# Nanobody designs against a Stenotrophomonas DUF2004 domain-containing protein

Target, the DUF2004 domain-containing protein (possibly one domain of it): MTDTTAQRQAQALAAIQQAVGTEAGEDGVDIFADHHRDELPASYWQQHLGDVAPTSAAIIGLLEFKSAWGENEIEYFDFTLPGDVTNYVVSVHFDEACEIDAIAMES

Starting nanobody, numbered sequentially along the chain: ELQLVESGGGLVQAGGSLTVSCAASGRTLSTFALAWSRQAPGKERELVAGIILEDFEYYADTVKGRFTISRDNAKNTLYLQMNSLKPEDTAMYYCAAREPRRGSRLRSYEYWGQGTQVTVSG

All structures and binding effects described here were computed, and none was measured.

1. The first design changed the binder's L to A at position 53 in CDR2 and R to Y at position 101 in CDR3, and predicted affinity fell. L53 had rested against target Y88 and E106, while R101 only grazed the target. No reliable binding arrangement emerged, so neither edit could be singled out. The starting nanobody remained the parent, the best design so far and the basis for the next.

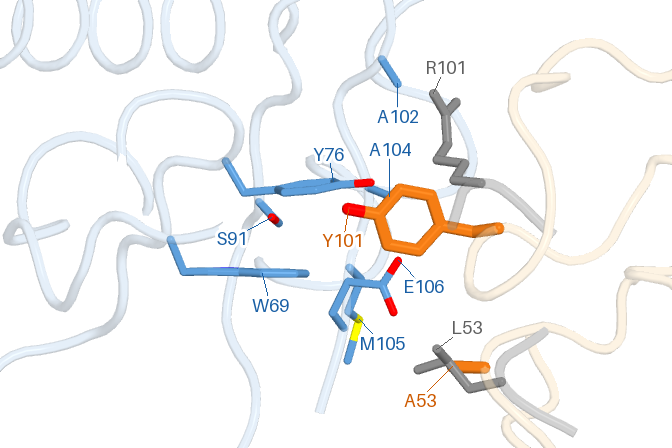
L to A at 53 and R to Y at 101, overlaid on the parent's pose near target W69, Y76 and E106, with old side chains gray, new ones orange and target residues blue. Only one of the repeated predictions is pictured each time, with dashes for its possible hydrogen bonds; the text goes by what most predictions agree on, which may be fewer bonds.

2. With R to G at position 105 in CDR3, predicted affinity rose sharply. The arginine had only brushed target D95, E96 and D101, whereas the glycine backbone hydrogen-bonded to target D27. The binder shifted, adding hydrogen bonds from Y58 to target D27 and from the R101 backbone to target E106. Having no side chain here probably let the loop settle closer. This design became the parent.

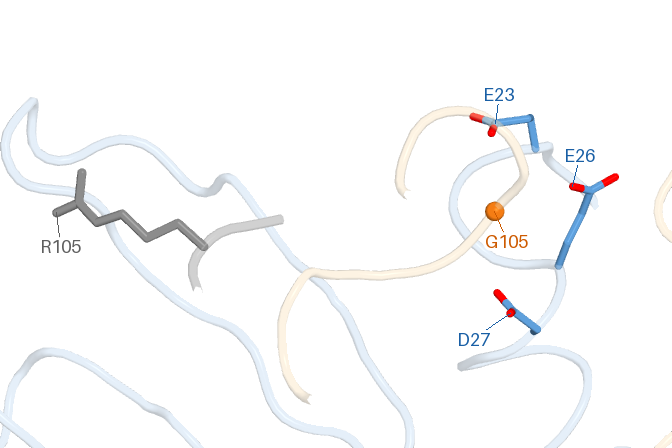
R to G at 105 near target E23, E26 and D27, with the old binder overlaid on the new pose.

3. Combining R to Y at position 101 with G to N at position 105 made predicted affinity fall steeply. Y101 spread over the target's strands, hydrogen-bonding to S91 and H93. However, N105 lost the bond to target D27, and binder L47 and Y58 no longer lay against that residue. The new contacts apparently could not compensate.

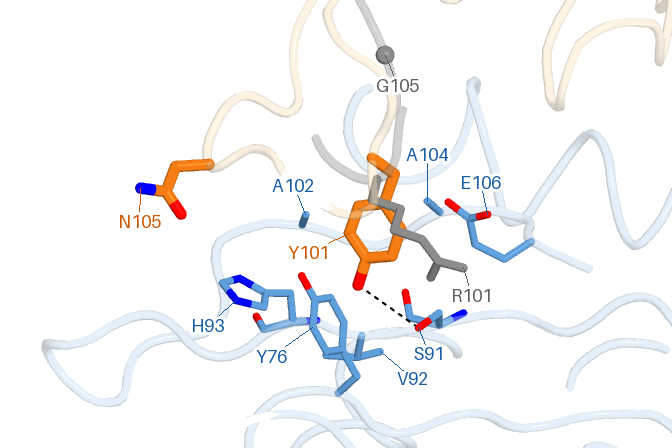
R to Y at 101 and G to N at 105, with target Y76, S91, H93 and E106.

4. When R to Y at position 101 was made alone, predicted affinity fell. R101 had lain against target W69 and E106, its backbone bonded to the latter. The tyrosine gave up these contacts and merely skimmed target A102, which likely explained the loss.

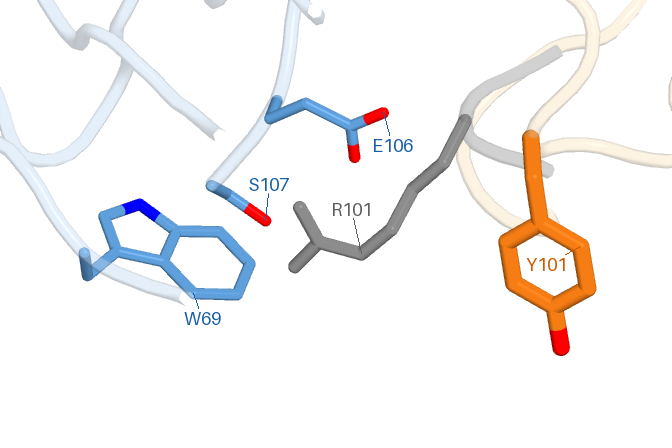
R to Y at 101, with target W69, E106 and S107.

5. Two CDR3 edits, G to R at position 105 and E to Q at position 110, brought a large fall in predicted affinity. The binder moved, and its residues 105 and 58 lost their hydrogen bonds to target D27. Position 110 had no lasting contact in either form, and design 2 pointed to the restored arginine as the likelier cause.

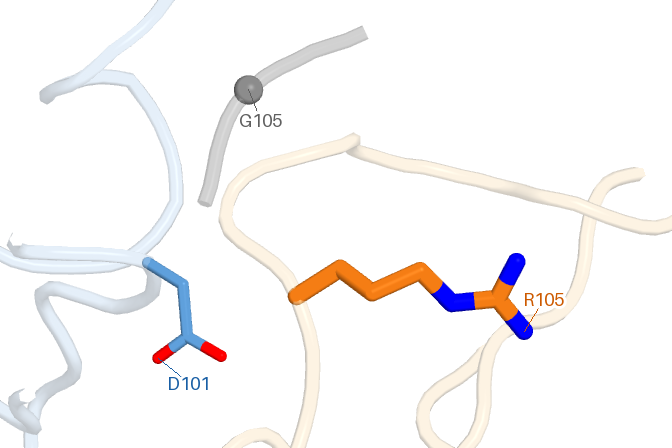
G to R at 105 near target D101, with the old binder overlaid on the new pose.

6. After R to N at position 98 in CDR3, predicted affinity fell sharply. A salt bridge to target D27 became a hydrogen bond, and the repositioned binder lost the contacts of L47 and Y58 with that aspartate. A short, neutral amide seemed a poor substitute for arginine's reach and positive charge.

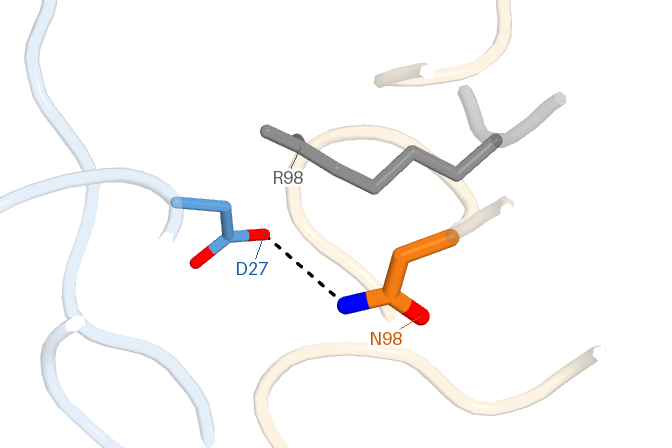
R to N at 98, with target D27.

7. This design carried L to G at position 53 and F to T at position 56, both in CDR2, and its predicted affinity fell far below the parent's. L53 and F56 had together covered target I31, H35, Y88, M105 and E106. The variant could not be placed reliably, plausibly because too little nonpolar surface remained to cover this largely hydrophobic patch.

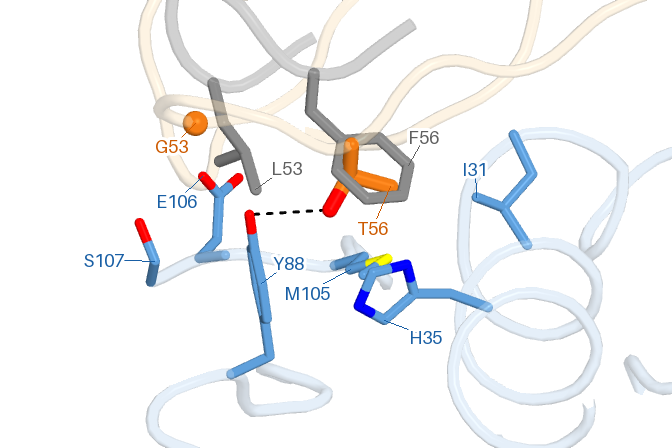
L to G at 53 and F to T at 56, with target I31, H35, Y88 and M105.

8. Changing L to H at position 106 in CDR3 lowered predicted affinity. The leucine's backbone had hydrogen-bonded to target E23 and E26, but histidine held no stable contact. Bonds from binder Y58 to target D27 and binder S104 to target A24 also disappeared, suggesting that the side chain influenced how the loop sat.

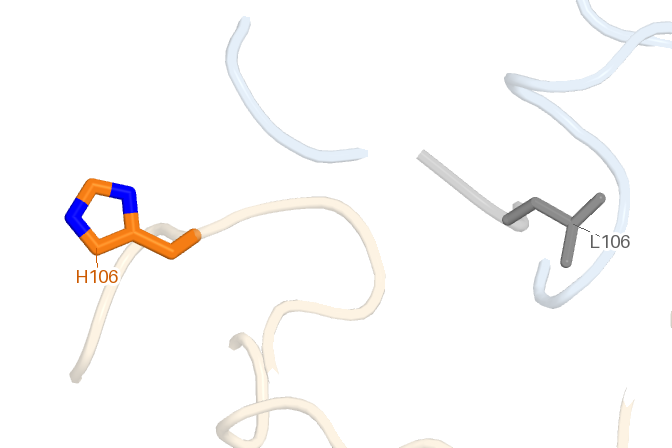
L to H at 106, with the old binder overlaid on the new pose and no target residue near enough to draw.

9. With Y to I at position 58 in CDR2, predicted affinity fell. Isoleucine still pressed against target D27 and I31 but lacked tyrosine's hydrogen bond to D27. Nonpolar contact alone appeared insufficient beside this carboxylate.

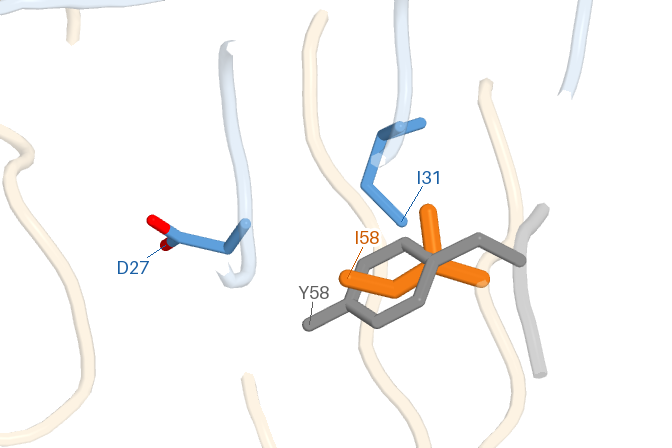
Y to I at 58, with target D27 and I31.

10. Pairing A to Q at position 33 in CDR1 with R to Y at position 101 raised predicted affinity. Where alanine had made no lasting contact, Q33 hydrogen-bonded to target E106. Y101 kept the backbone bond to E106 and lay against target W69, Y76, S91 and E106. Only Q33 distinguished this from design 4, so the glutamine helped when tyrosine was present, perhaps by steadying it against the target's aromatic residues. This design became the parent, carrying both edits along with G105.

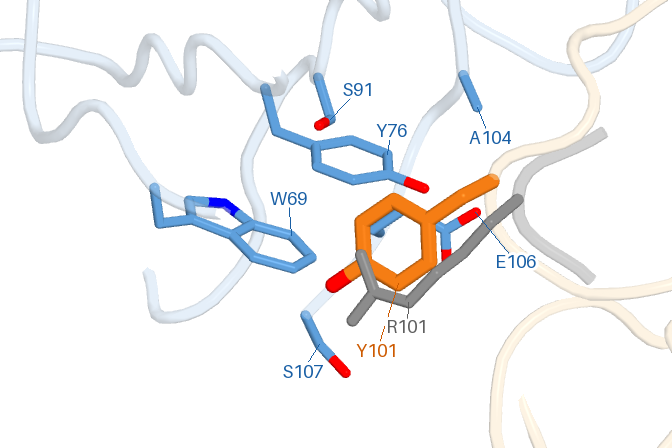
R to Y at 101, with target W69, Y76, S91 and E106.

11. The CDR1 edits F to Y at position 32 and Q to A at position 33 sent predicted affinity sharply down. Position 32 had no steady contact before or after. A33 could not bond to target E106, and binder Y101 lost touch with target S91. Removing the glutamine was the likelier cause, though an indirect effect of Y32 remained possible.

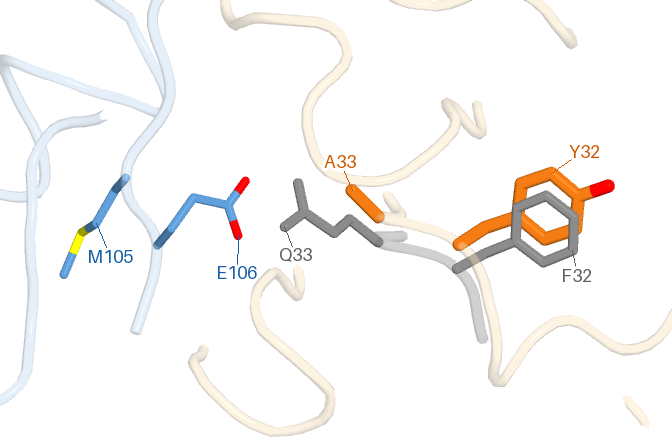
F to Y at 32 and Q to A at 33, with target M105 and E106.

12. Following Y to N at position 109 in CDR3, predicted affinity fell steeply. Tyrosine had hydrogen-bonded to target D27, which the shorter asparagine presumably could not reach. The binder also shifted and lost the bond from its Q33 to target E106.

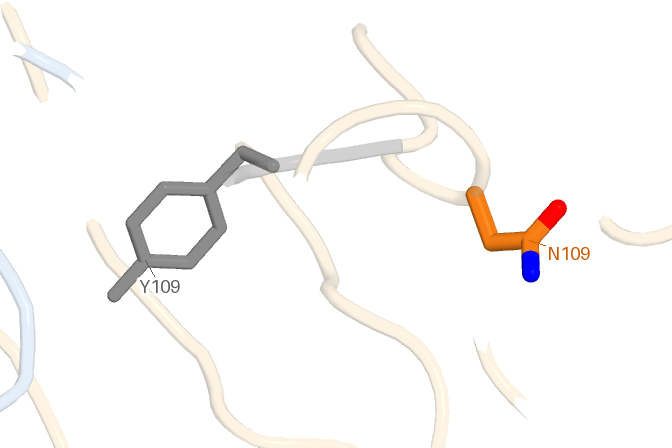
Y to N at 109, with the old binder overlaid on the new pose and no target residue in drawing range.

13. For Y to L at position 101, predicted affinity fell. Leucine retained the contacts with target W69, Y76 and E106 but missed S91, and binder Q33 lost its hydrogen bond. With Q33 present, the larger aromatic side chain seemed to fit this surface better.

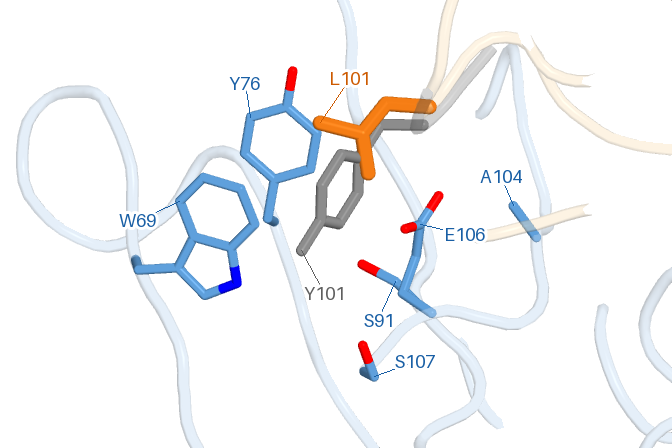
Y to L at 101, with target W69, Y76, S91 and E106.

14. Made alone, G to N at position 105 caused a large fall in predicted affinity. As in design 3, the binder shifted and Y101 gained bonds to target S91 and H93. Meanwhile, binder residues 105 and 58 released target D27. Both asparagine and arginine had now fared much worse than glycine, suggesting a need for its small size or backbone freedom.

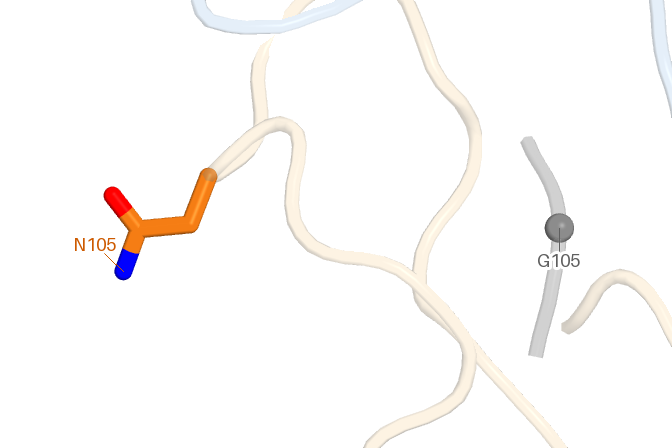
G to N at 105, with the old binder overlaid on the new pose and no target residue close enough to show.

15. The edit L to H at position 53 left predicted affinity about level. Histidine stayed against target Y88 and E106, although it lost M105, and binder R107 let go of target E23. A ring of roughly leucine's bulk apparently served as well at this partly polar spot. The parent was kept.

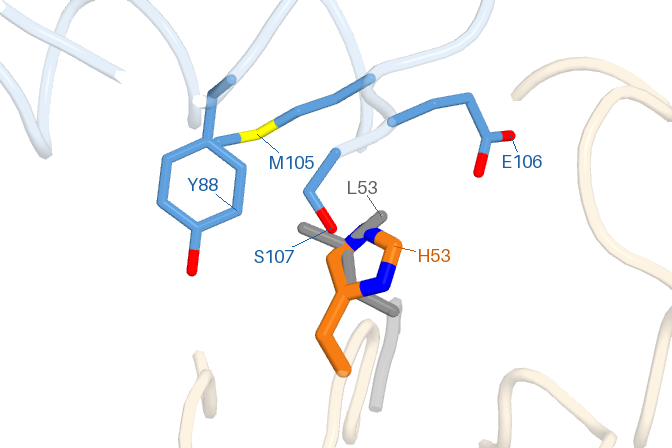
L to H at 53, with target Y88, M105 and E106.

16. With I to T at position 52 and L to G at position 53, both in CDR2, predicted affinity fell sharply. Residue 52 touched the target only lightly in either form. G53 lost leucine's contacts, and binder F56 came away from target Y88 and M105. Lost bulk at 53 would fit designs 1 and 7 too, but that change was never tested alone.

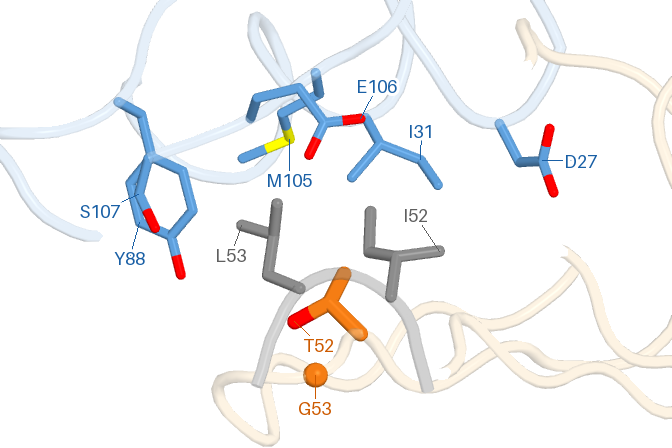
I to T at 52 and L to G at 53, with target I31, Y88, M105 and E106.

17. After F to I at position 56, predicted affinity was essentially unchanged. Isoleucine held target H35 and Y88 but not I31 or M105, while binder I52 picked up target I31, perhaps compensating. Binder Q33 also lost its bond to target E106, so that bond alone did not dictate outcomes. The edit was not carried forward.

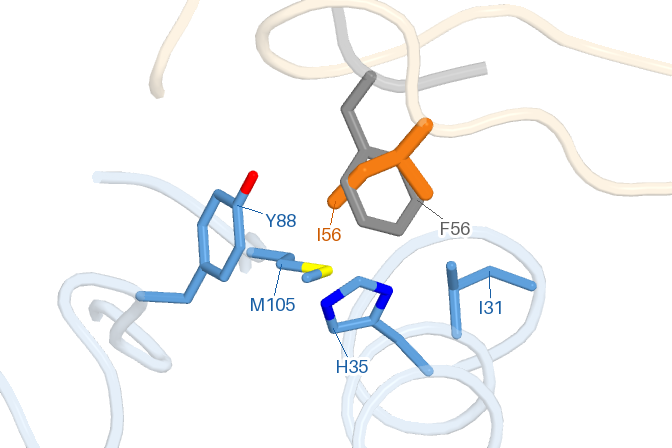
F to I at 56, with target I31, H35, Y88 and M105.

18. Editing P to H at position 100 and G to M at position 103 in CDR3 lowered predicted affinity greatly. Both original residues had made only glancing contact. H100 found no steady partner, and M103 settled against target D101, A102 and I103. However, binder Y101 left target W69 and Y76, and binder Q33 lost its bond. Either edit may have reshaped the loop.

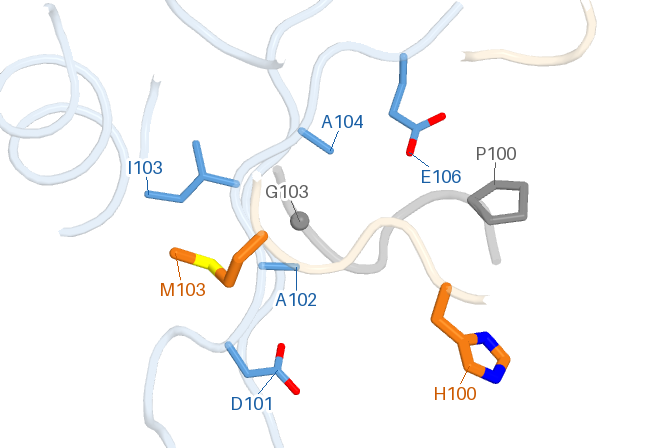
P to H at 100 and G to M at 103, with target D101, A102, I103 and E106.

19. With R to P at position 107 in CDR3, predicted affinity fell steeply. Arginine had leaned on target E23 and bonded to it through the backbone, whereas the variant had no dependable placement. Designs 15 and 17 had lost those contacts without evident cost, so proline's rigid ring and missing backbone NH may have disturbed the loop more widely.

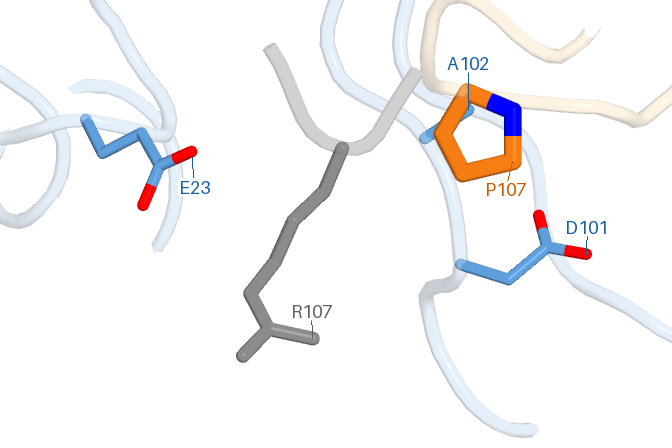
R to P at 107, overlaid on the parent's pose near target E23, D101 and A102.

Design 10 was the best overall, with a confidently modelled interface and predicted affinity far above the start. It carried A to Q at position 33, R to Y at position 101 and R to G at position 105.

Final sequence: ELQLVESGGGLVQAGGSLTVSCAASGRTLSTFQLAWSRQAPGKERELVAGIILEDFEYYADTVKGRFTISRDNAKNTLYLQMNSLKPEDTAMYYCAAREPYRGSGLRSYEYWGQGTQVTVSG

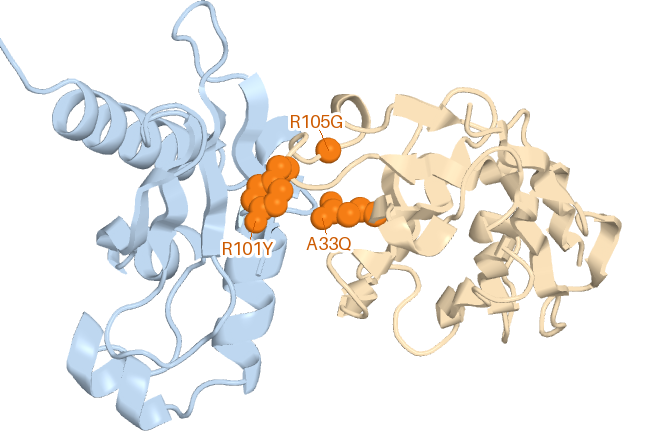
The whole final complex, with the target pale blue, the binder pale orange and side chains that differ from the start as orange spheres.

The predictions favored a binder that surrounded target D27, using a long positive side chain at 98, hydrogen-bonding tyrosines at 58 and 109, and glycine at 105, with framework L47 alongside. On the target's strands they favored binder Q33 and Y101 together, the amide reaching target E106 and the ring lying against target W69, Y76 and S91. Without Q33, arginine did better than tyrosine at 101. The patch around target Y88 and M105 appeared to need bulk from CDR2, with leucine or histidine at 53 and phenylalanine or isoleucine at 56.

The predictions disfavored adding a side chain at binder position 105, shortening the partners of target D27, and designs that stripped bulk from CDR2. They also went against edits likely to reshape CDR3: histidine at 106, proline at 107, or replacing P100 and G103 together. New contacts elsewhere did not make up for a loosened hold on target D27.